# Fitting a helical minibinder to a bacterial tRNA nucleotidyltransferase

How can a small helical protein cover exposed hydrocarbon while accommodating the polar groups beside it? That was the problem at this site on a bacterial tRNA nucleotidyltransferase, where leucine, proline and valine lay among histidine, glutamine and acidic side chains. Burying nonpolar surface generally pays, but taking water from a polar group has a cost.

The target sequence was: MIASDVVAFYDRCEATGIWIDGGWSVDALLGEETRPHADLDIAIETRHLPVLHQLLEADGYALVPRDDTTDWNFVLGDTHGRRIDIHAFVFNETGAGILGPPENNHAYPPGSLTGRGKILNREVRCIAPEHLVRFHIGYEPRETDRHDVKLLCERFNIPPPAEYL

The starting binder, 83 residues long, was: QDFLYAYFYSSYARYFEREGDPVAARFFALLAKLYATGRLSEEEFAEARRLAAELIERSKDDPEFEAFKSFRERIERRAEAQR

Predicted starting complex, target first:
């Protein structure tokens, strides 16, 4: 997917309200496309998911079968190779966005869904910079993870996590 | 495939039940059954149409309006195909 695909997608889904997540959230916060992105990660409130699903099906998106598909995390793909990785959450009383069963402790932390960025000339909601850096912890960093964390930490004056030192 | 969509619609039904929206909950339960089995009874299609009409009416100023109209069309296509 390229930046113009992301803008078109964001505008298509504006009525349901989405947040840009993952690699495109990094580039949105930086204000430029810093590397190629294979797919687009988004977050959406579960209450809006039926509307989003219907809108994307009308545009030719369909479920991409995967072994890790759940009703809160799944992939939609179209015939042009575009892939949208959907993260559905419910806000709790602390402001966290709970993903799937609450006992699994998968959440967007309170304040993480407050990022504002830009893709081309389009302002977008995304992951807040400090939280986005922390989202890169807990697994072996890949080259794209090192790229993203370095740029975020430099731009936003965030101390790099120990795994990236 | 239809079983994955049935899984999602069943999830939506449970969500709306917990949120205290029995109209949406029942509507998505019927969609889940339709996608899981491929069939609804005539009484179930009539119920699904009525619930769709209510969801469309109450959402006429909301983003959900066009989506519920699309769900109604999906119900009608499936009812026609079943005949």
């Amino acid at each position: 997917m390229i930046a113009s695909d992301v803008v078109a997608f964001y505008d298509r889904c504006e009525a349901t309200g989405i947040w840009i997540d993952g690699g495109w959230s990094v580039d949105a916060l930086l204000g430029e496309e810093t590397r190629p992105h294979a797919d687009l990660d988004i977050a959406i409130e579960t209450r809006h998911l039926p509307v989003l699903h219907q809108l994307l099906e009308a545009d030719g998106y369909a479920l991409v079968p995967r072994d890790d598909t759940t009703d809160w995390n799944f992939v939609l793909g179209d015939t042009h190779g575009r892939r949208i990785d959907i993260h559905a959450f419910v806000f709790n009383e602390t402001g966290a966005g709970i993903l799937g069963p609450p006992e699994n402790n998968h959440a967007y932390p309170p304040g993480s869904l407050t990022g504002r960025g830009k893709i081309l000339n389009r302002e977008v909601r995304c992951i807040a910079p400090e939280h986005l850096v922390r989202f890169h912890i807990g697994y072996e960093p890949r080259e794209t993870d090192r790229h993203d964390v370095k740029l975020l930490c430099e731009r936003f004056n965030i101390p790099p996590p120990a795994e990236y030192l | 495939q239809d079983f994955l969509y049935a899984y999602f619609y069943s999830s939506y039904a449970r969500y709306f039940e917990r949120e205290g929206d029995p109209v949406a909950a029942r509507f998505f339960a019927l969609l889940a059954k339709l996608y899981a089995t491929g069939r609804l009874s005539e009484e179930e299609f009539a119920e699904a149409r009525r619930l769709a009409a209510e969801l469309i009416e109450r959402s006429k100023d909301d983003p959900e309006f066009e989506a519920f109209k699309s769900f109604r069309e999906r119900i009608e296509r499936r009812a026609e195909a079943q005949r």

Every structure here, and every gain, loss or tie, was estimated by computation rather than measured. Each trial mutated the best design so far, which we will call the reference, and was compared with it.

## 1. P63→L/A67→L

We begin on the binder's fourth helix, where P63 touched target A15 and A67 touched target V51. With leucine at both positions, the design came out far ahead in the prediction and became the reference.

Binder L63 reached target A15, V51 and L55, while L67 covered P50, V51 and Q54, although binder E64 and F71 lost their contacts. The larger side chains probably buried more nonpolar surface, but we cannot divide the credit between them.

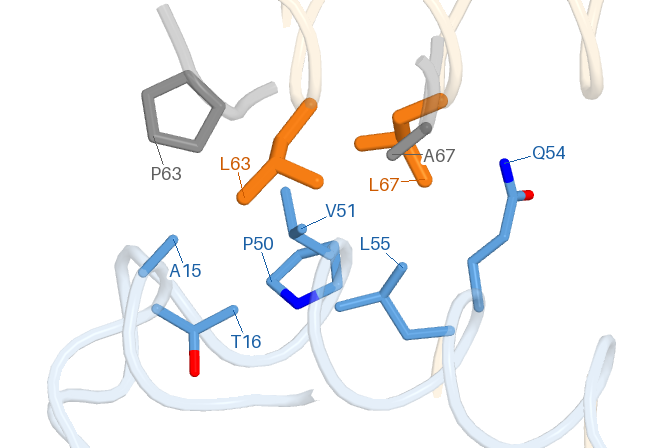
P63→L/A67→L near target A15, P50, V51, Q54 and L55, with old side chains gray, new ones orange and target residues blue. The close-ups each come from a single predicted structure, whose polar contacts are dashed; some don't hold up in repeat predictions, and the text doesn't count them.

## 2. Y7→F

On the first helix, binder Y7 lay against target D71 and hydrogen-bonded to its backbone. Removing the hydroxyl was predicted to improve binding, and F7 was carried forward.

The ring now rested on target T70 and D71. Apparently, contact with this loop was worth more than the hydrogen bond.

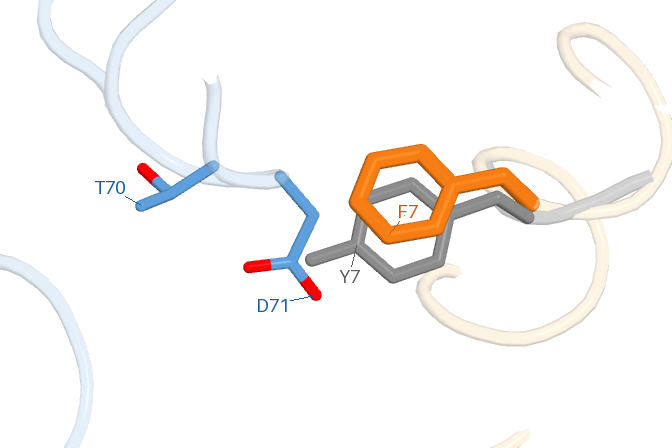
Y7→F beside target T70 and D71.

## 3. Y15→K/L67→F

Binder Y15 touched target T46, R47 and V90, and L67 touched P50, V51 and Q54. This pair of mutations was predicted to destabilize the complex severely, so the reference stayed.

The binder could no longer be placed reliably. Lysine may have been repelled by R47, or phenylalanine may have been too bulky, and the trial did not separate these possibilities.

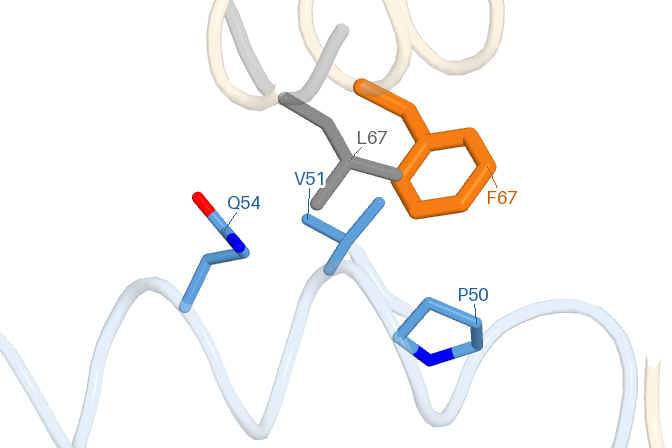
L67→F with target P50, V51 and Q54.

## 4. F7→N

The binder's F7 ring, lying against target T70 and D71, gave way to a small amide. The result was expected to be a weaker binder and was set aside.

N7 only grazed D71, and a new hydrogen bond from binder R74 to target Q54 did not compensate. Asparagine probably offered the loop too little surface.

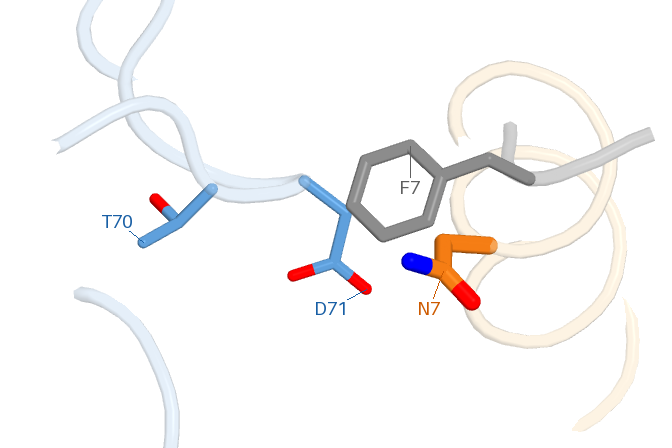
F7→N next to target T70 and D71.

## 5. Y12→F/L67→E

Binder Y12 touched target L49 and P50 and hydrogen-bonded to H53, while L67 covered P50, V51 and Q54. In the prediction, the double mutant came out far behind and was dropped.

No dependable binding arrangement emerged. A carboxylate against proline and valine would plausibly be costly, but this trial alone could not distinguish that from the loss of the hydroxyl.

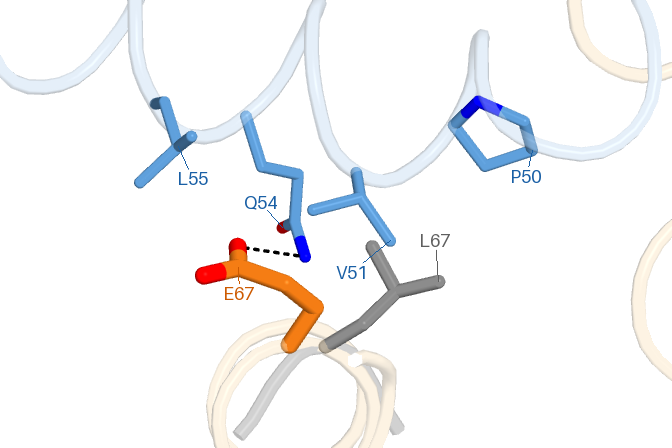
L67→E among target P50, V51, Q54 and L55.

## 6. Y12→M

Here binder Y12 changed alone, with its contacts to target L49, P50 and H53 at stake. Methionine was predicted to impair binding greatly, and the reference was retained.

The position of the binder became uncertain. A flexible chain may be a poor substitute for a flat ring against this stretch of target helix.

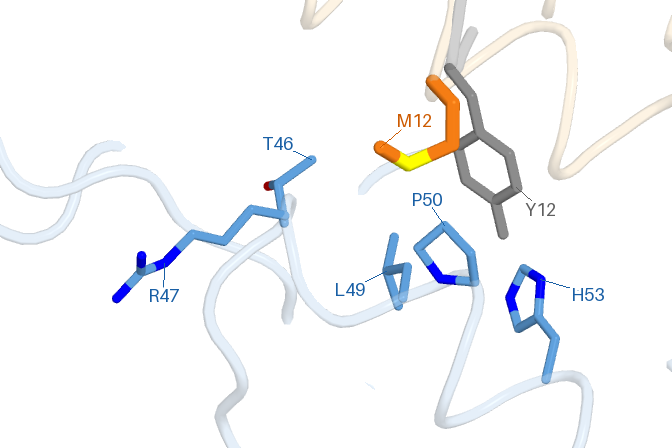
Y12→M with target T46, R47, L49, P50 and H53.

## 7. L4→N/L63→M

Binder L4 touched the target's L63, a loop residue, while the binder's own L63 touched target A15 and V51. The two mutations left predicted binding about the same and were not adopted.

Both new side chains kept those partners, though binder F8 lost touch with target D71. Neither position seemed to require leucine specifically, unless opposing effects cancelled.

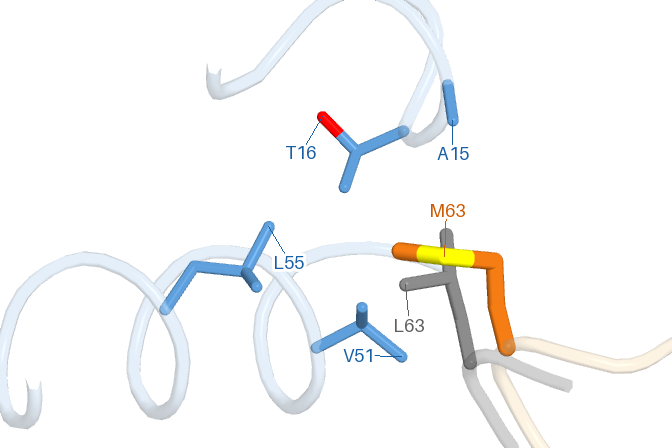
Binder L63→M near target A15, T16, V51 and L55.

## 8. S11→P

Binder S11, within the first helix, touched target D71 and hydrogen-bonded to it. With proline there, the design was expected to be a much weaker binder and was discarded.

P11 still touched D71, but without the hydrogen bond. Proline also lacks the backbone NH that a helix relies on, so it may have distorted this part of the interface.

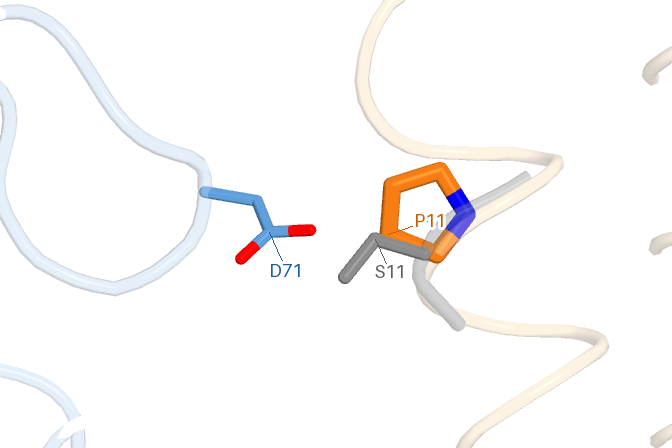
S11→P beside target D71.

## 9. S11→V/L67→A

This trial replaced binder S11, the partner of target D71, together with L67, which spanned target P50, V51 and Q54. The prediction put it far behind the reference, which stood.

V11 touched D71 without hydrogen bonding, and A67 reached only V51. Binder S70 gained contact with Q54, but F7 left target T70 and binder L63 left V51. Reduced nonpolar coverage and a hydrophobic group beside an aspartate could both have contributed.

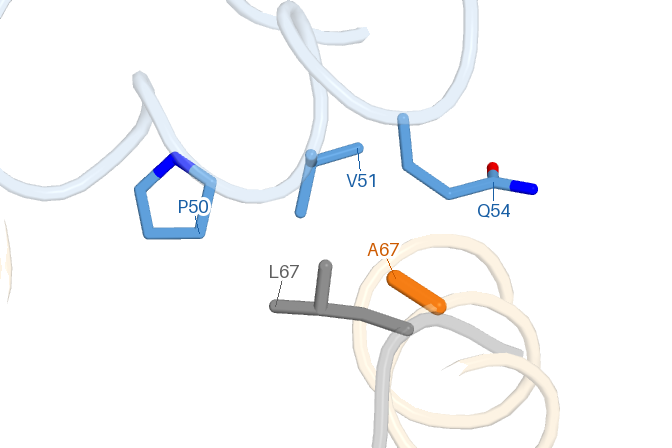
L67→A with target P50, V51 and Q54.

## 10. E17→A

Binder E17, on the first helix, had no lasting contact with the target. Alanine made no appreciable difference to predicted binding, so E17 stayed.

A17 made no steady contact either, although binder R74 gained a hydrogen bond to target Q54. The position probably lay outside the working interface.

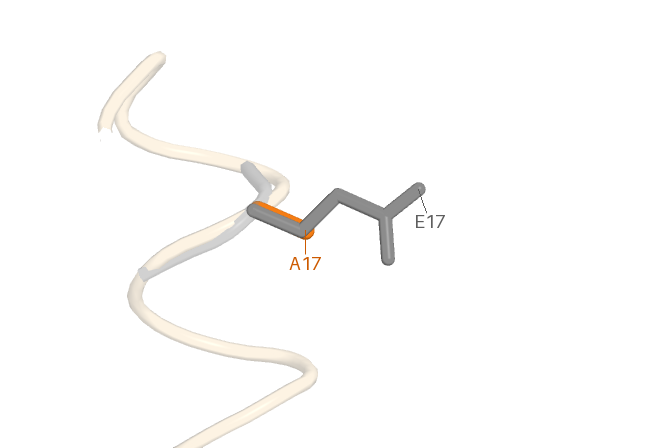
E17→A, with no target residue close enough to be drawn.

## 11. F8→G/Y15→I

Binder F8 sat among target H53, L63, D71 and F74, and Y15 lay against T46, R47 and V90. Replacing both rings was predicted to destabilize the complex greatly, and neither mutation was kept.

The model gave no trustworthy placement. Glycine probably left a gap and loosened the helix, while isoleucine may have lacked tyrosine's reach, but their separate effects remained unknown.

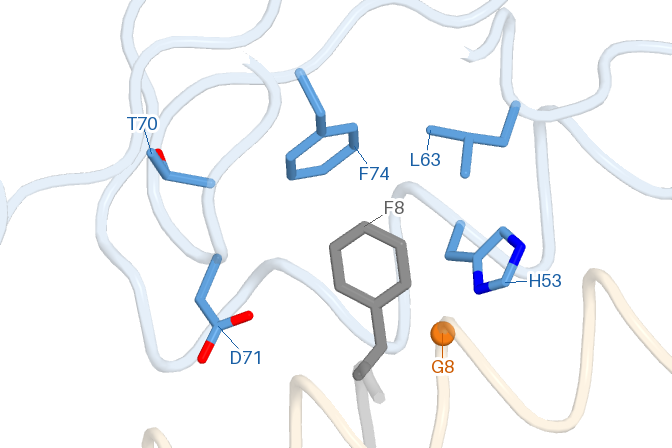
F8→G among target H53, L63, T70, D71 and F74.

## 12. F28→E/L63→W

On the second helix, binder F28 just brushed target P50, while binder L63 touched A15 and V51. A much weaker binder was expected from these mutations, leaving the reference unchanged.

Again the binding geometry was unresolved. Tryptophan may have crowded a space that accepted leucine and methionine, or glutamate may have been unwelcome near P50.

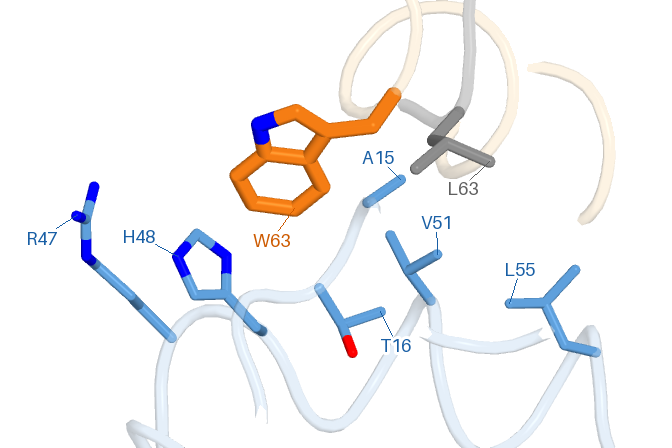
Binder L63→W near target A15, T16, R47, H48, V51 and L55.

## 13. Y5→R/Y12→F

Binder Y5 touched and hydrogen-bonded to target E57, while Y12 met L49 and P50 and hydrogen-bonded to H53. Together, the mutations were predicted to stabilize the complex, and this design became the reference.

R5 formed a salt bridge with E57, and F12 lay against L49, P50 and H53. Binder F7 moved from target T70 and D71 to L63 and T69, while F8 exchanged D71 for L76.

The charge pair may have helped, though neither mutation was tested alone. The hydroxyl at position 12 was dispensable here, which points to L67→E as the likelier problem in trial 5.

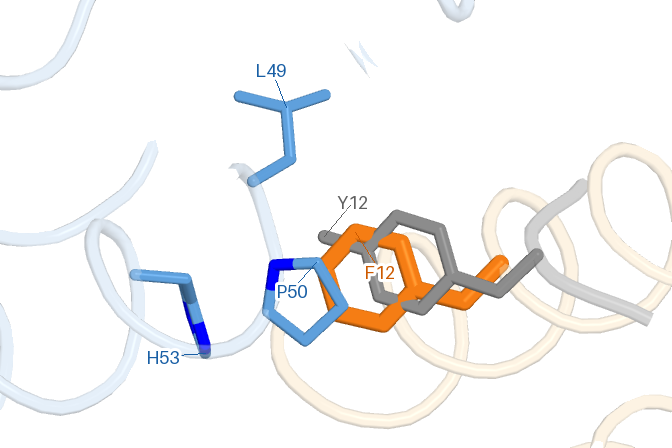
Y12→F with target L49, P50 and H53.

## 14. L4→D

Near the start of the first helix, binder L4 rested against target L63. Aspartate came out ahead in the prediction and was carried forward.

D4 kept that contact and added a hydrogen bond to the backbone of target L63. Binder F12 lost contact with H53, and R74 lost its salt bridge to E57. The new bond probably helped, and an acidic residue also generally suits a helix's amino-terminal end.

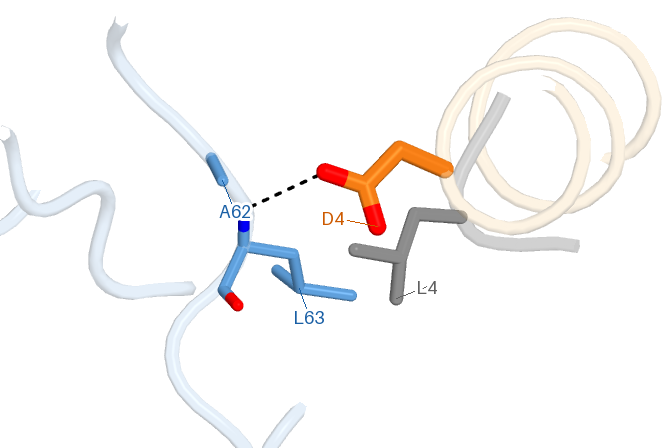
L4→D beside target A62 and L63.

## 15. F28→W

Binder F28, now in contact with target P50, was enlarged to tryptophan. The design came out about level in the prediction, so phenylalanine remained.

W28 touched the same proline and found no new partner, suggesting that its extra surface went unused.

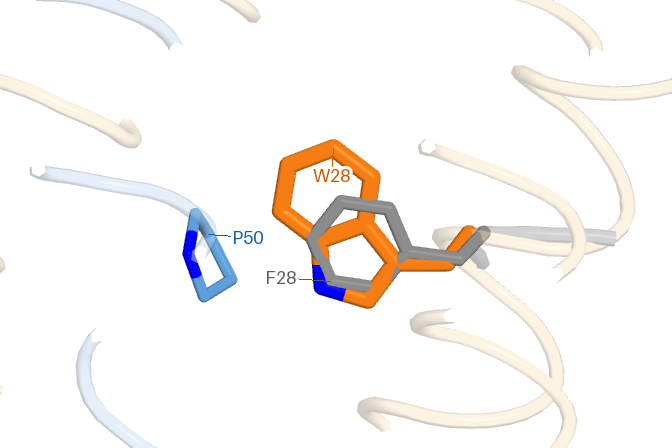
F28→W next to target P50.

## 16. F8→Y

Binder F8, surrounded by target H53, L63, F74 and L76, received a hydroxyl. This was predicted to impair binding severely, and the reference held.

Y8 retained only H53, while binder R74 gained a hydrogen bond to target Q54. The largely nonpolar pocket probably had neither room nor a partner for the hydroxyl, displacing the ring.

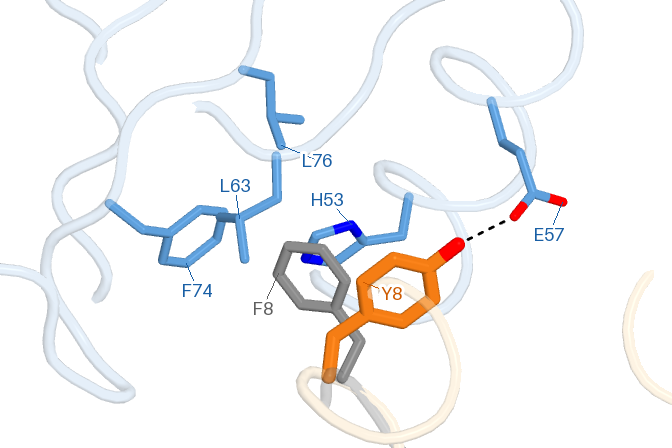
F8→Y among target H53, E57, L63, F74 and L76.

## What this target wants from a binder

The best design came from trial 14 and carried L4→D/Y5→R/Y7→F/Y12→F/P63→L/A67→L. It came out far ahead of the start in the prediction, with a confidently modelled interface.

Its sequence was: QDFDRAFFYSSFARYFEREGDPVAARFFALLAKLYATGRLSEEEFAEARRLAAELIERSKDDLEFELFKSFRERIERRAEAQR

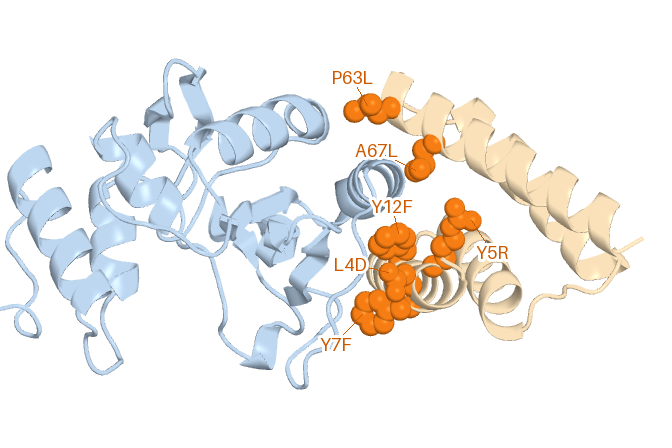
The final complex, with the target pale blue, the binder pale orange and side chains that differ from the start as orange spheres.

The predictions favored an aromatic face on the binder's first helix: F8 in the pocket formed by target H53, L63, F74 and L76, F7 against L63 and T69, and a ring at position 12 over L49 and P50. Binder Y15 covered T46, R47 and V90, though it was never changed alone. On the fourth helix, they favored leucines at binder positions 63 and 67, around target V51.

Polar partners completed the modelled interface. Binder D4 bonded to the backbone of target L63, R5 paired with E57, R14 paired with D71, and S70 hydrogen-bonded to Q54.

The predictions argued against tyrosine at binder position 8, asparagine at 7, methionine at 12 and proline at 11. Less certainly, because other mutations came with them, they disfavored tryptophan at 63 and alanine, phenylalanine or glutamate at 67. Overall, they favored closely fitted nonpolar side chains, with charged groups placed where the target offered a partner.